Side-chain changes in a nanobody designed against an antirestriction protein

The target is an antirestriction protein from Alphaproteobacteria, or possibly one domain of it.

Target sequence: MEFLPKLFGTSLTIIGENSVYTFMEQLCSDYNGGFWQFFETDDGALYMAPDGPARMKLAWDGNGFEGEMSNDAAGIIATLFALSHMSMAFRGADQLAEHYHRLLDFAAEHEDSRMIFAAID

Starting nanobody (VHH) sequence: QVQLQESGGGLVQAGGSLRLSCVASGRIFSLYYMVWFRQAPGKERKFVAAIGSNGTSAAESVKGRFTISRDNAKNTVHLQMNSLKPEDTAVYYCHSVDLLSNKEYWGKGTQVTVSS

Backbone model:
């Protein structure tokens, strides 16, 4: 199965991909598009991350978060925001909540875990 | 505060068509998705179709028969329902979630009844 249908489900693939980009646009004022990579971890967590720049500055007005982290961590943050939001918008699509929690488990061991958990708090 | 109001429901014979509308009002600038759900008597609320800024989605059971569209100037989303079947009988709800606060909004629903 292709990555995006695996992450969001076949019917929500287009909306899901665009949600991640939309959240990145809201989180990162310097964000200007670019290429993204897709990641599946050994424990089955799924996330998207921009190719660069290597350090990114994110902010979220909803919880007052501001921070600088790797592009990989920024991608995890954007993916978590999208999965959380979509799990409420598309109630009944239980895979979104399952993927959210699996990605949280991966994020707990991430080098930037403090920053990730601060962003989504 | 956001309010969602559905309209356009009614009684129709199998094979007929209806067009539902959902008008959003209030502080709606952070509502990036509009989603239609339906609930048949005694059953769970189920996804029907959704429209975002750059895409649409529909449940497999309605694909090809229902089309979702958006009029941003009027903050209105439409669900065009063609080739209606008795199993489409339900209350249809408009739903959205605020991007910034994650607050959920539901309309009051509009009844669609398809007679055989």

The site on the target includes a helical stretch from I14 to Q26, another from H85 to A89, the strand residue W60, and loop residues such as S11, F90 and R91. The starting binder meets it with all three CDR loops and part of the framework. Positions are counted sequentially along each chain, without an antibody numbering scheme, and every change is made in the binder. All structures and outcomes here are computed predictions, and real binding may differ.

Step 1. The changes are T to Y at position 56, D to I at position 98 and L to V at position 100. The variant's affinity probably sinks far below that of the running best, here the starting design. Binder L100 originally rests against target W60, while T56 and D98 only graze the target. The variant cannot be placed reliably, so no new contacts are available to explain the loss.

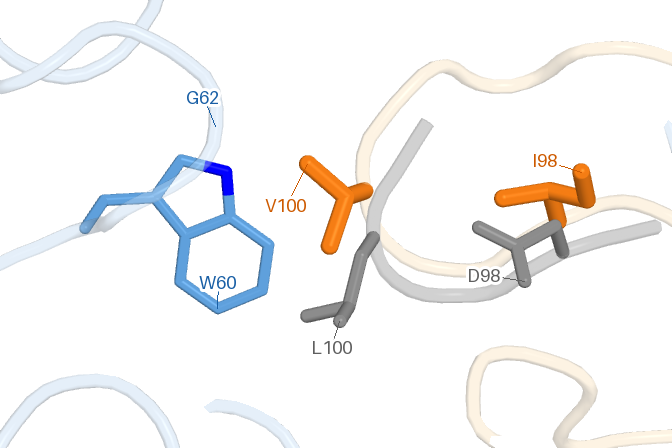
Binder changes L to V at position 100 and D to I at position 98 near target W60 and G62, with old side chains gray, new ones orange and target residues blue. Each close-up shows one of several predicted models, with close polar atoms joined by dashes; the discussion ignores those that don't recur across predictions.

Step 2. Changing Y to W at position 33, N to S at position 54 and L to E at position 100 likely disfavors complex formation strongly. No dependable binding geometry emerges. Binder Y33 lies against target I15 and H85 and hydrogen-bonds to S19, a fit that the larger tryptophan may not reproduce. A charge at position 100, beside target W60, could also contribute.

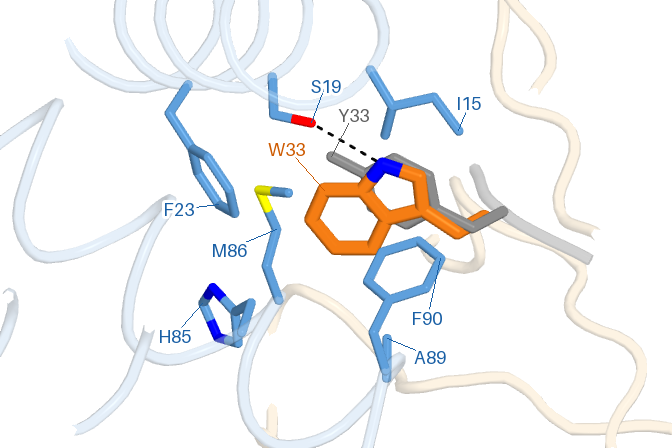
Y to W at binder position 33, with target residues including I15, S19, H85 and F90.

Step 3. This variant has D to S at position 98, L to R at position 100, N to I at position 102 and E to D at position 104. Against the running best, it is predicted to bind much more weakly. Binder R100 only skims target W60, and I102 lacks the asparagine's hydrogen bond to target H85. Both I102 and D104 give up close contact with target M88, although the salt bridge to target R91 survives. Several small losses plausibly add up.

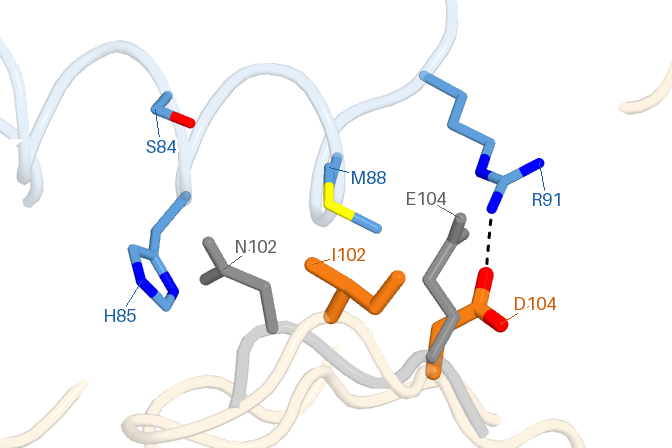
N to I at binder position 102 and E to D at position 104, with target H85, M88 and R91.

Step 4. For Y to L at position 32, the predicted affinity shows a large improvement over the running best. The tyrosine lies against target T22, whereas the leucine reaches both T22 and H85. Binder Y33 gains contact with target A89 and binder F37 with R91, while binder L99 loses H85. A smaller, nonpolar side chain may let the surfaces settle together more closely. This variant becomes the running best.

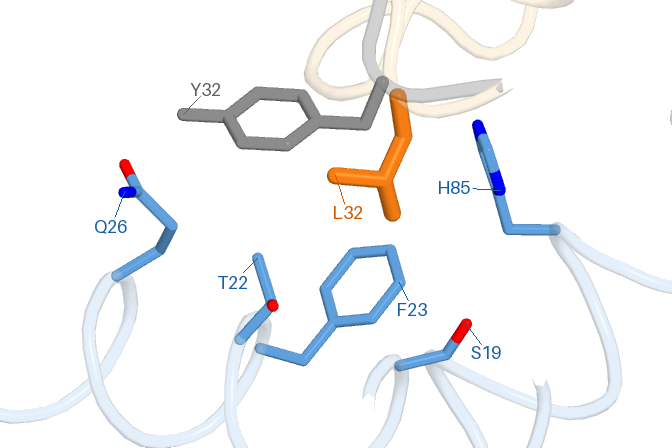
Y to L at binder position 32, with target residues including T22, F23 and H85.

Step 5. With E to D at position 104, the target is expected to be engaged less well than by the running best. Aspartate keeps the salt bridge to target R91, but neither it nor binder N102 now lies against target M88. Charge alone thus seems insufficient: glutamate's extra methylene probably lets it cover the methionine while pairing with the arginine. E104 stays.

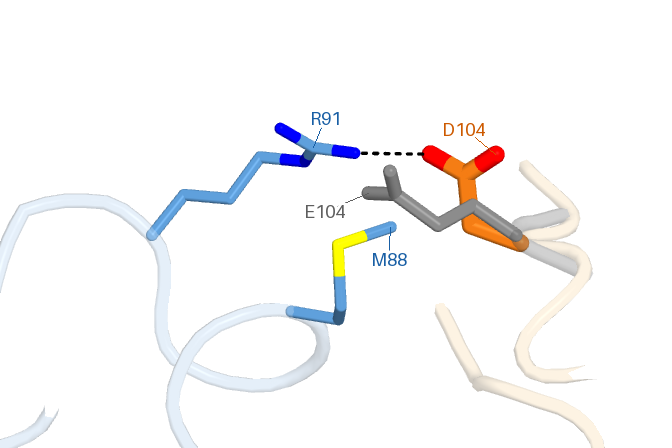
E to D at binder position 104, with target M88 and R91.

Step 6. With S to R at position 57, L to I at position 99 and N to R at position 102, affinity probably falls far below the running best. Beforehand, binder S57 hydrogen-bonds to the backbone of target S11, L99 meets target F23 and Q26, and N102 meets target M88. The variant has no trustworthy placement. Two bulky, charged arginines may be hard to accommodate, but the cause is unresolved.

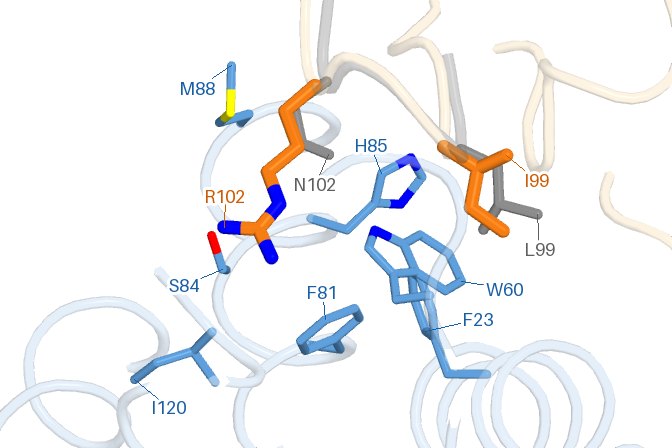
L to I at binder position 99 and N to R at position 102, with target residues including F23, W60, H85 and M88.

Step 7. Changing E to R at position 104 likely disfavors complex formation by a wide margin. Arginine still covers target M88, but puts a positive charge next to target R91 in place of the salt bridge. Binder Y33 also trades its hydrogen bond to target S19 for bonds to H85 and the M86 backbone. Together with step 5, this suggests that position 104 needs both length and negative charge.

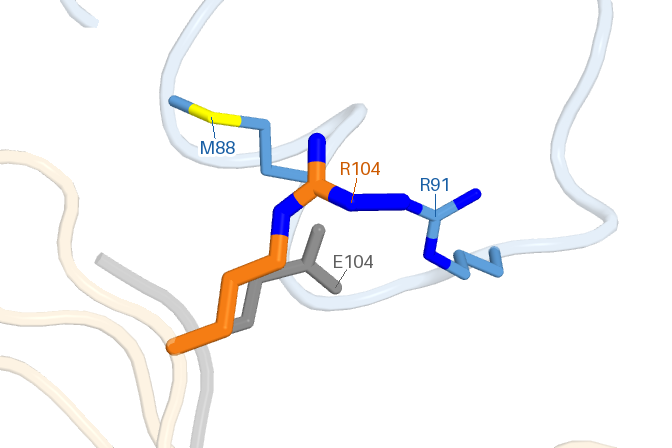
E to R at binder position 104, with target M88 and R91.

Step 8. The changes are G to A at position 52, T to L at position 56, S to N at position 57 and L to G at position 99. The variant and the running best are predicted to bind about equally. Binder L56 gains contact with target I14 and N18, and binder N54 forms a hydrogen bond to N18. In exchange, position 57 loses its bond to target S11, and G99 gives up close contact with target F23 and Q26. Gains and losses may cancel, and the changes are not kept.

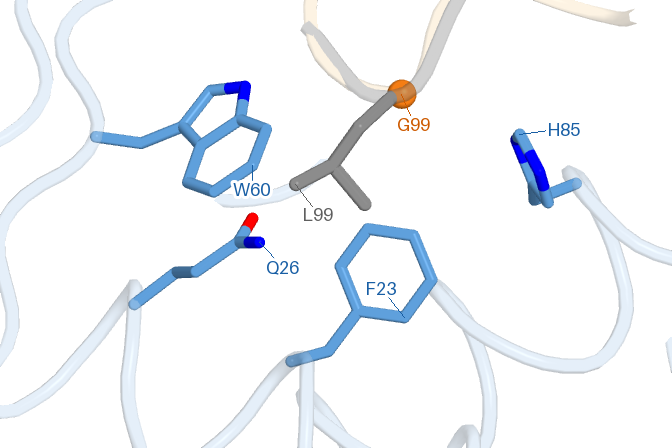
L to G at binder position 99, with target F23, Q26, W60 and H85.

Step 9. For G to V at position 55, V to Q at position 97, L to S at position 100 and E to D at position 104, the predicted affinity shows a steep decline from the running best. The variant's position on the target is uncertain. Binder V97 normally nestles among target H85, M88 and A89, where a longer, polar glutamine may fit poorly. Only D104 has been tried alone, with a smaller loss, so the other changes probably contribute.

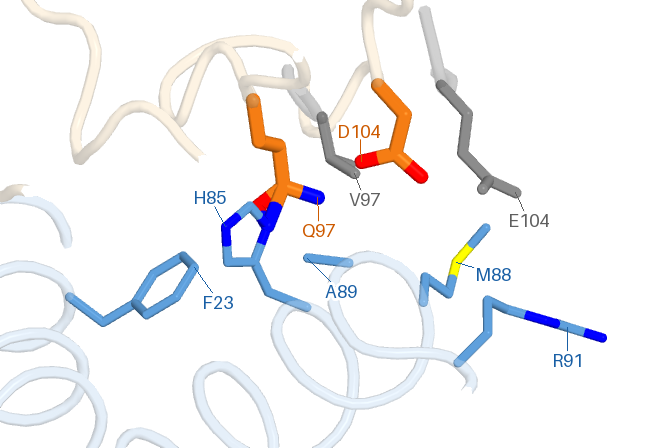
V to Q at binder position 97 and E to D at position 104, with target H85, M88, A89 and R91.

Step 10. With N to H at position 54, the target is expected to be engaged about as well as by the running best. The asparagine now only brushes target I14 and N18, whereas histidine sits against N18. The closer contact brings no evident benefit, and N54 is retained.

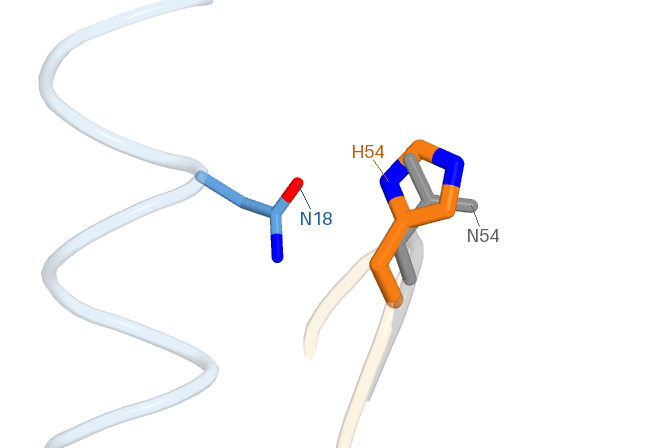
N to H at binder position 54, with target N18.

Step 11. With S to A at position 57, L to M at position 99 and L to I at position 100, affinity probably rises above the running best. Binder M99 adds target T22 to the leucine's contacts with F23 and Q26, and I100 keeps target W60 while adding Q26. A57 forfeits the hydrogen bond to target S11, which therefore appears dispensable. Broader coverage of the helix by CDR3 may explain the gain, though no change is isolated. All three are carried forward.

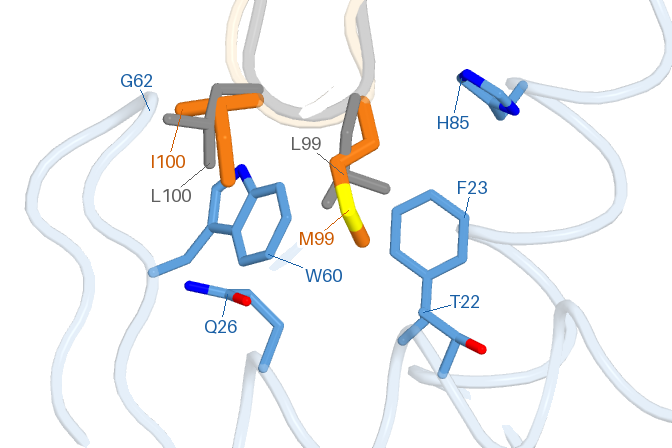
L to M at binder position 99 and L to I at position 100, with target T22, F23, Q26 and W60.

Step 12. Changing Y to F at position 33, A to S at position 50, N to F at position 54 and D to S at position 98 likely disfavors complex formation strongly. Without the hydroxyl, binder F33 cannot hydrogen-bond to target S19, and it also loses M86 and A89. Binder S50 puts a polar group against target F90, and the backbone bond from binder V97 to target H85 disappears. These losses seem to outweigh the contact that F54 makes with target N18.

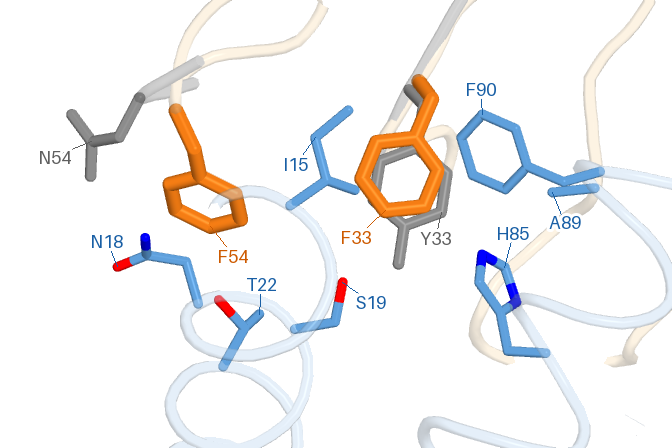
Y to F at binder position 33 and N to F at position 54, with target residues including N18, S19, H85 and A89.

Step 13. This variant has A to S at position 50, D to E at position 98 and E to R at position 104. It is predicted to bind far more weakly than the running best. The salt bridge to target R91 is lost, as are the hydrogen bonds from binder Y33 to target S19 and from binder H95 to the target M88 backbone. Contacts at positions 50 and 98 are much as before. Given step 7, the charge reversal could be enough to account for the result.

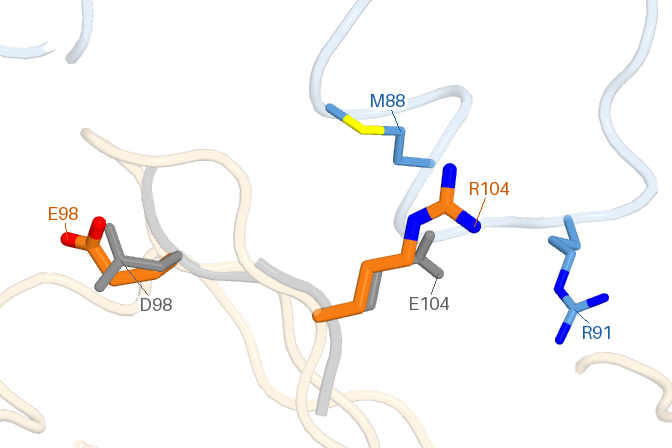
E to R at binder position 104 and D to E at position 98, with target M88 and R91.

Step 14. For G to M at position 52, G to L at position 55, A to Y at position 58 and N to D at position 102, the predicted affinity shows an improvement over the running best. The two glycines hardly reach the target, whereas M52 covers target I15 and N18, and L55 covers I14 and N18. Y58 and D102 keep their predecessors' contacts. The added nonpolar surface plausibly outweighs the loss of binder L32's contacts with target F23 and H85 and of the V97 backbone bond. All four changes are carried forward.

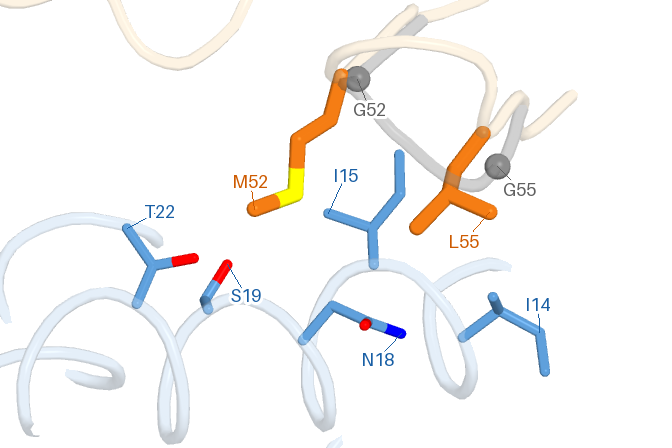
G to L at binder position 55 and G to M at position 52, with target residues including I14, I15 and N18.

Step 15. With I to T at position 28, M to N at position 52, S to R at position 53 and L to A at position 55, the target is expected to be engaged less well than by the running best. Binder N52 and A55 still reach the target's isoleucines, but both lose N18. Positions 28 and 53 make no lasting contact before or after. The loss fits a benefit from larger nonpolar residues at 52 and 55, and the changes are dropped.

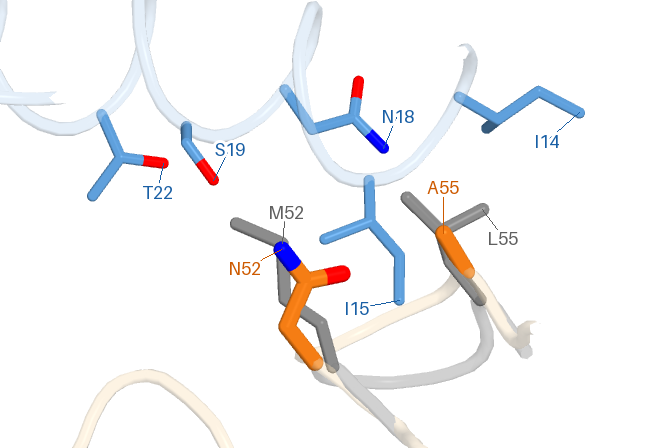
L to A at binder position 55 and M to N at position 52, with target residues including I14, I15 and N18.

Step 16. With L to N at position 32, affinity probably sinks below the running best. Leucine rests against target T22, while the similarly sized but polar asparagine holds no stable contact. Alongside step 4, this suggests that the position favors a nonpolar side chain of moderate size.

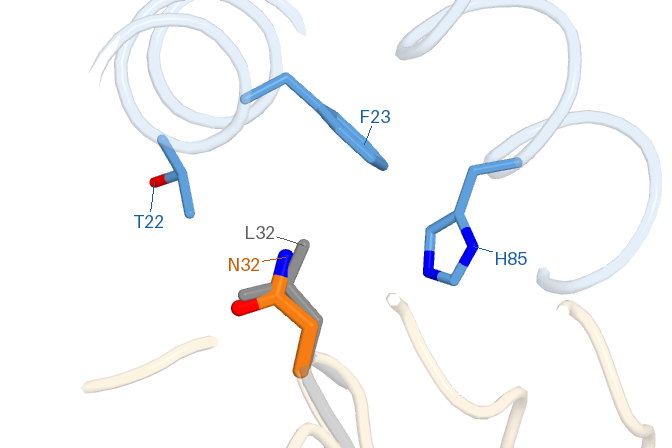
L to N at binder position 32, with target T22, F23 and H85.

The best design overall is the step 14 variant, which also carries the changes from steps 4 and 11. It is predicted to bind far better than the starting design, with a confidently modelled interface.

Final sequence: QVQLQESGGGLVQAGGSLRLSCVASGRIFSLLYMVWFRQAPGKERKFVAAIMSNLTAYAESVKGRFTISRDNAKNTVHLQMNSLKPEDTAVYYCHSVDMISDKEYWGKGTQVTVSS

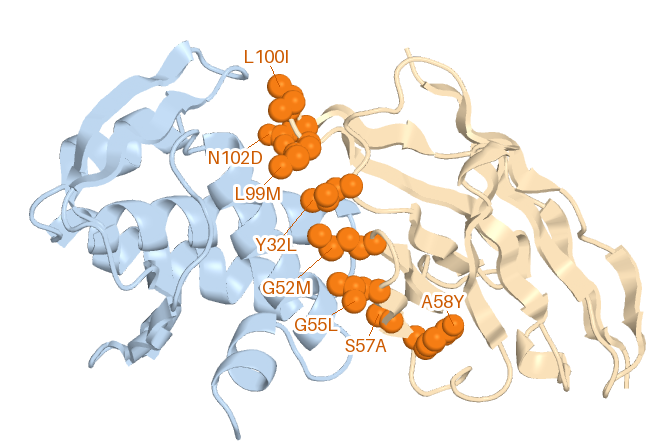
The whole final complex, with the target pale blue, the binder pale orange and side chains that differ from the start as orange spheres.

For this target, the predictions favor a largely nonpolar binding face with a few well-placed polar groups. Binder V35, F37, F47 and A50 surround target F90, while H95 and V97 meet M88 and A89. Binder Y33 spans both helices and hydrogen-bonds to target S19. Single changes give the clearest support for leucine at position 32, against target T22, and glutamate at 104, against M88 and R91. Combined changes point to methionine at 52 and leucine at 55 over target I14, I15 and N18, and to methionine at 99 and isoleucine at 100 toward F23, Q26 and W60.

The predictions disfavor tyrosine or asparagine at binder position 32, and a shorter acid or especially an arginine at 104. Replacing Y33 or V97, or placing a polar or charged residue at 50 or 100, also accompanies predicted losses, though always alongside other changes.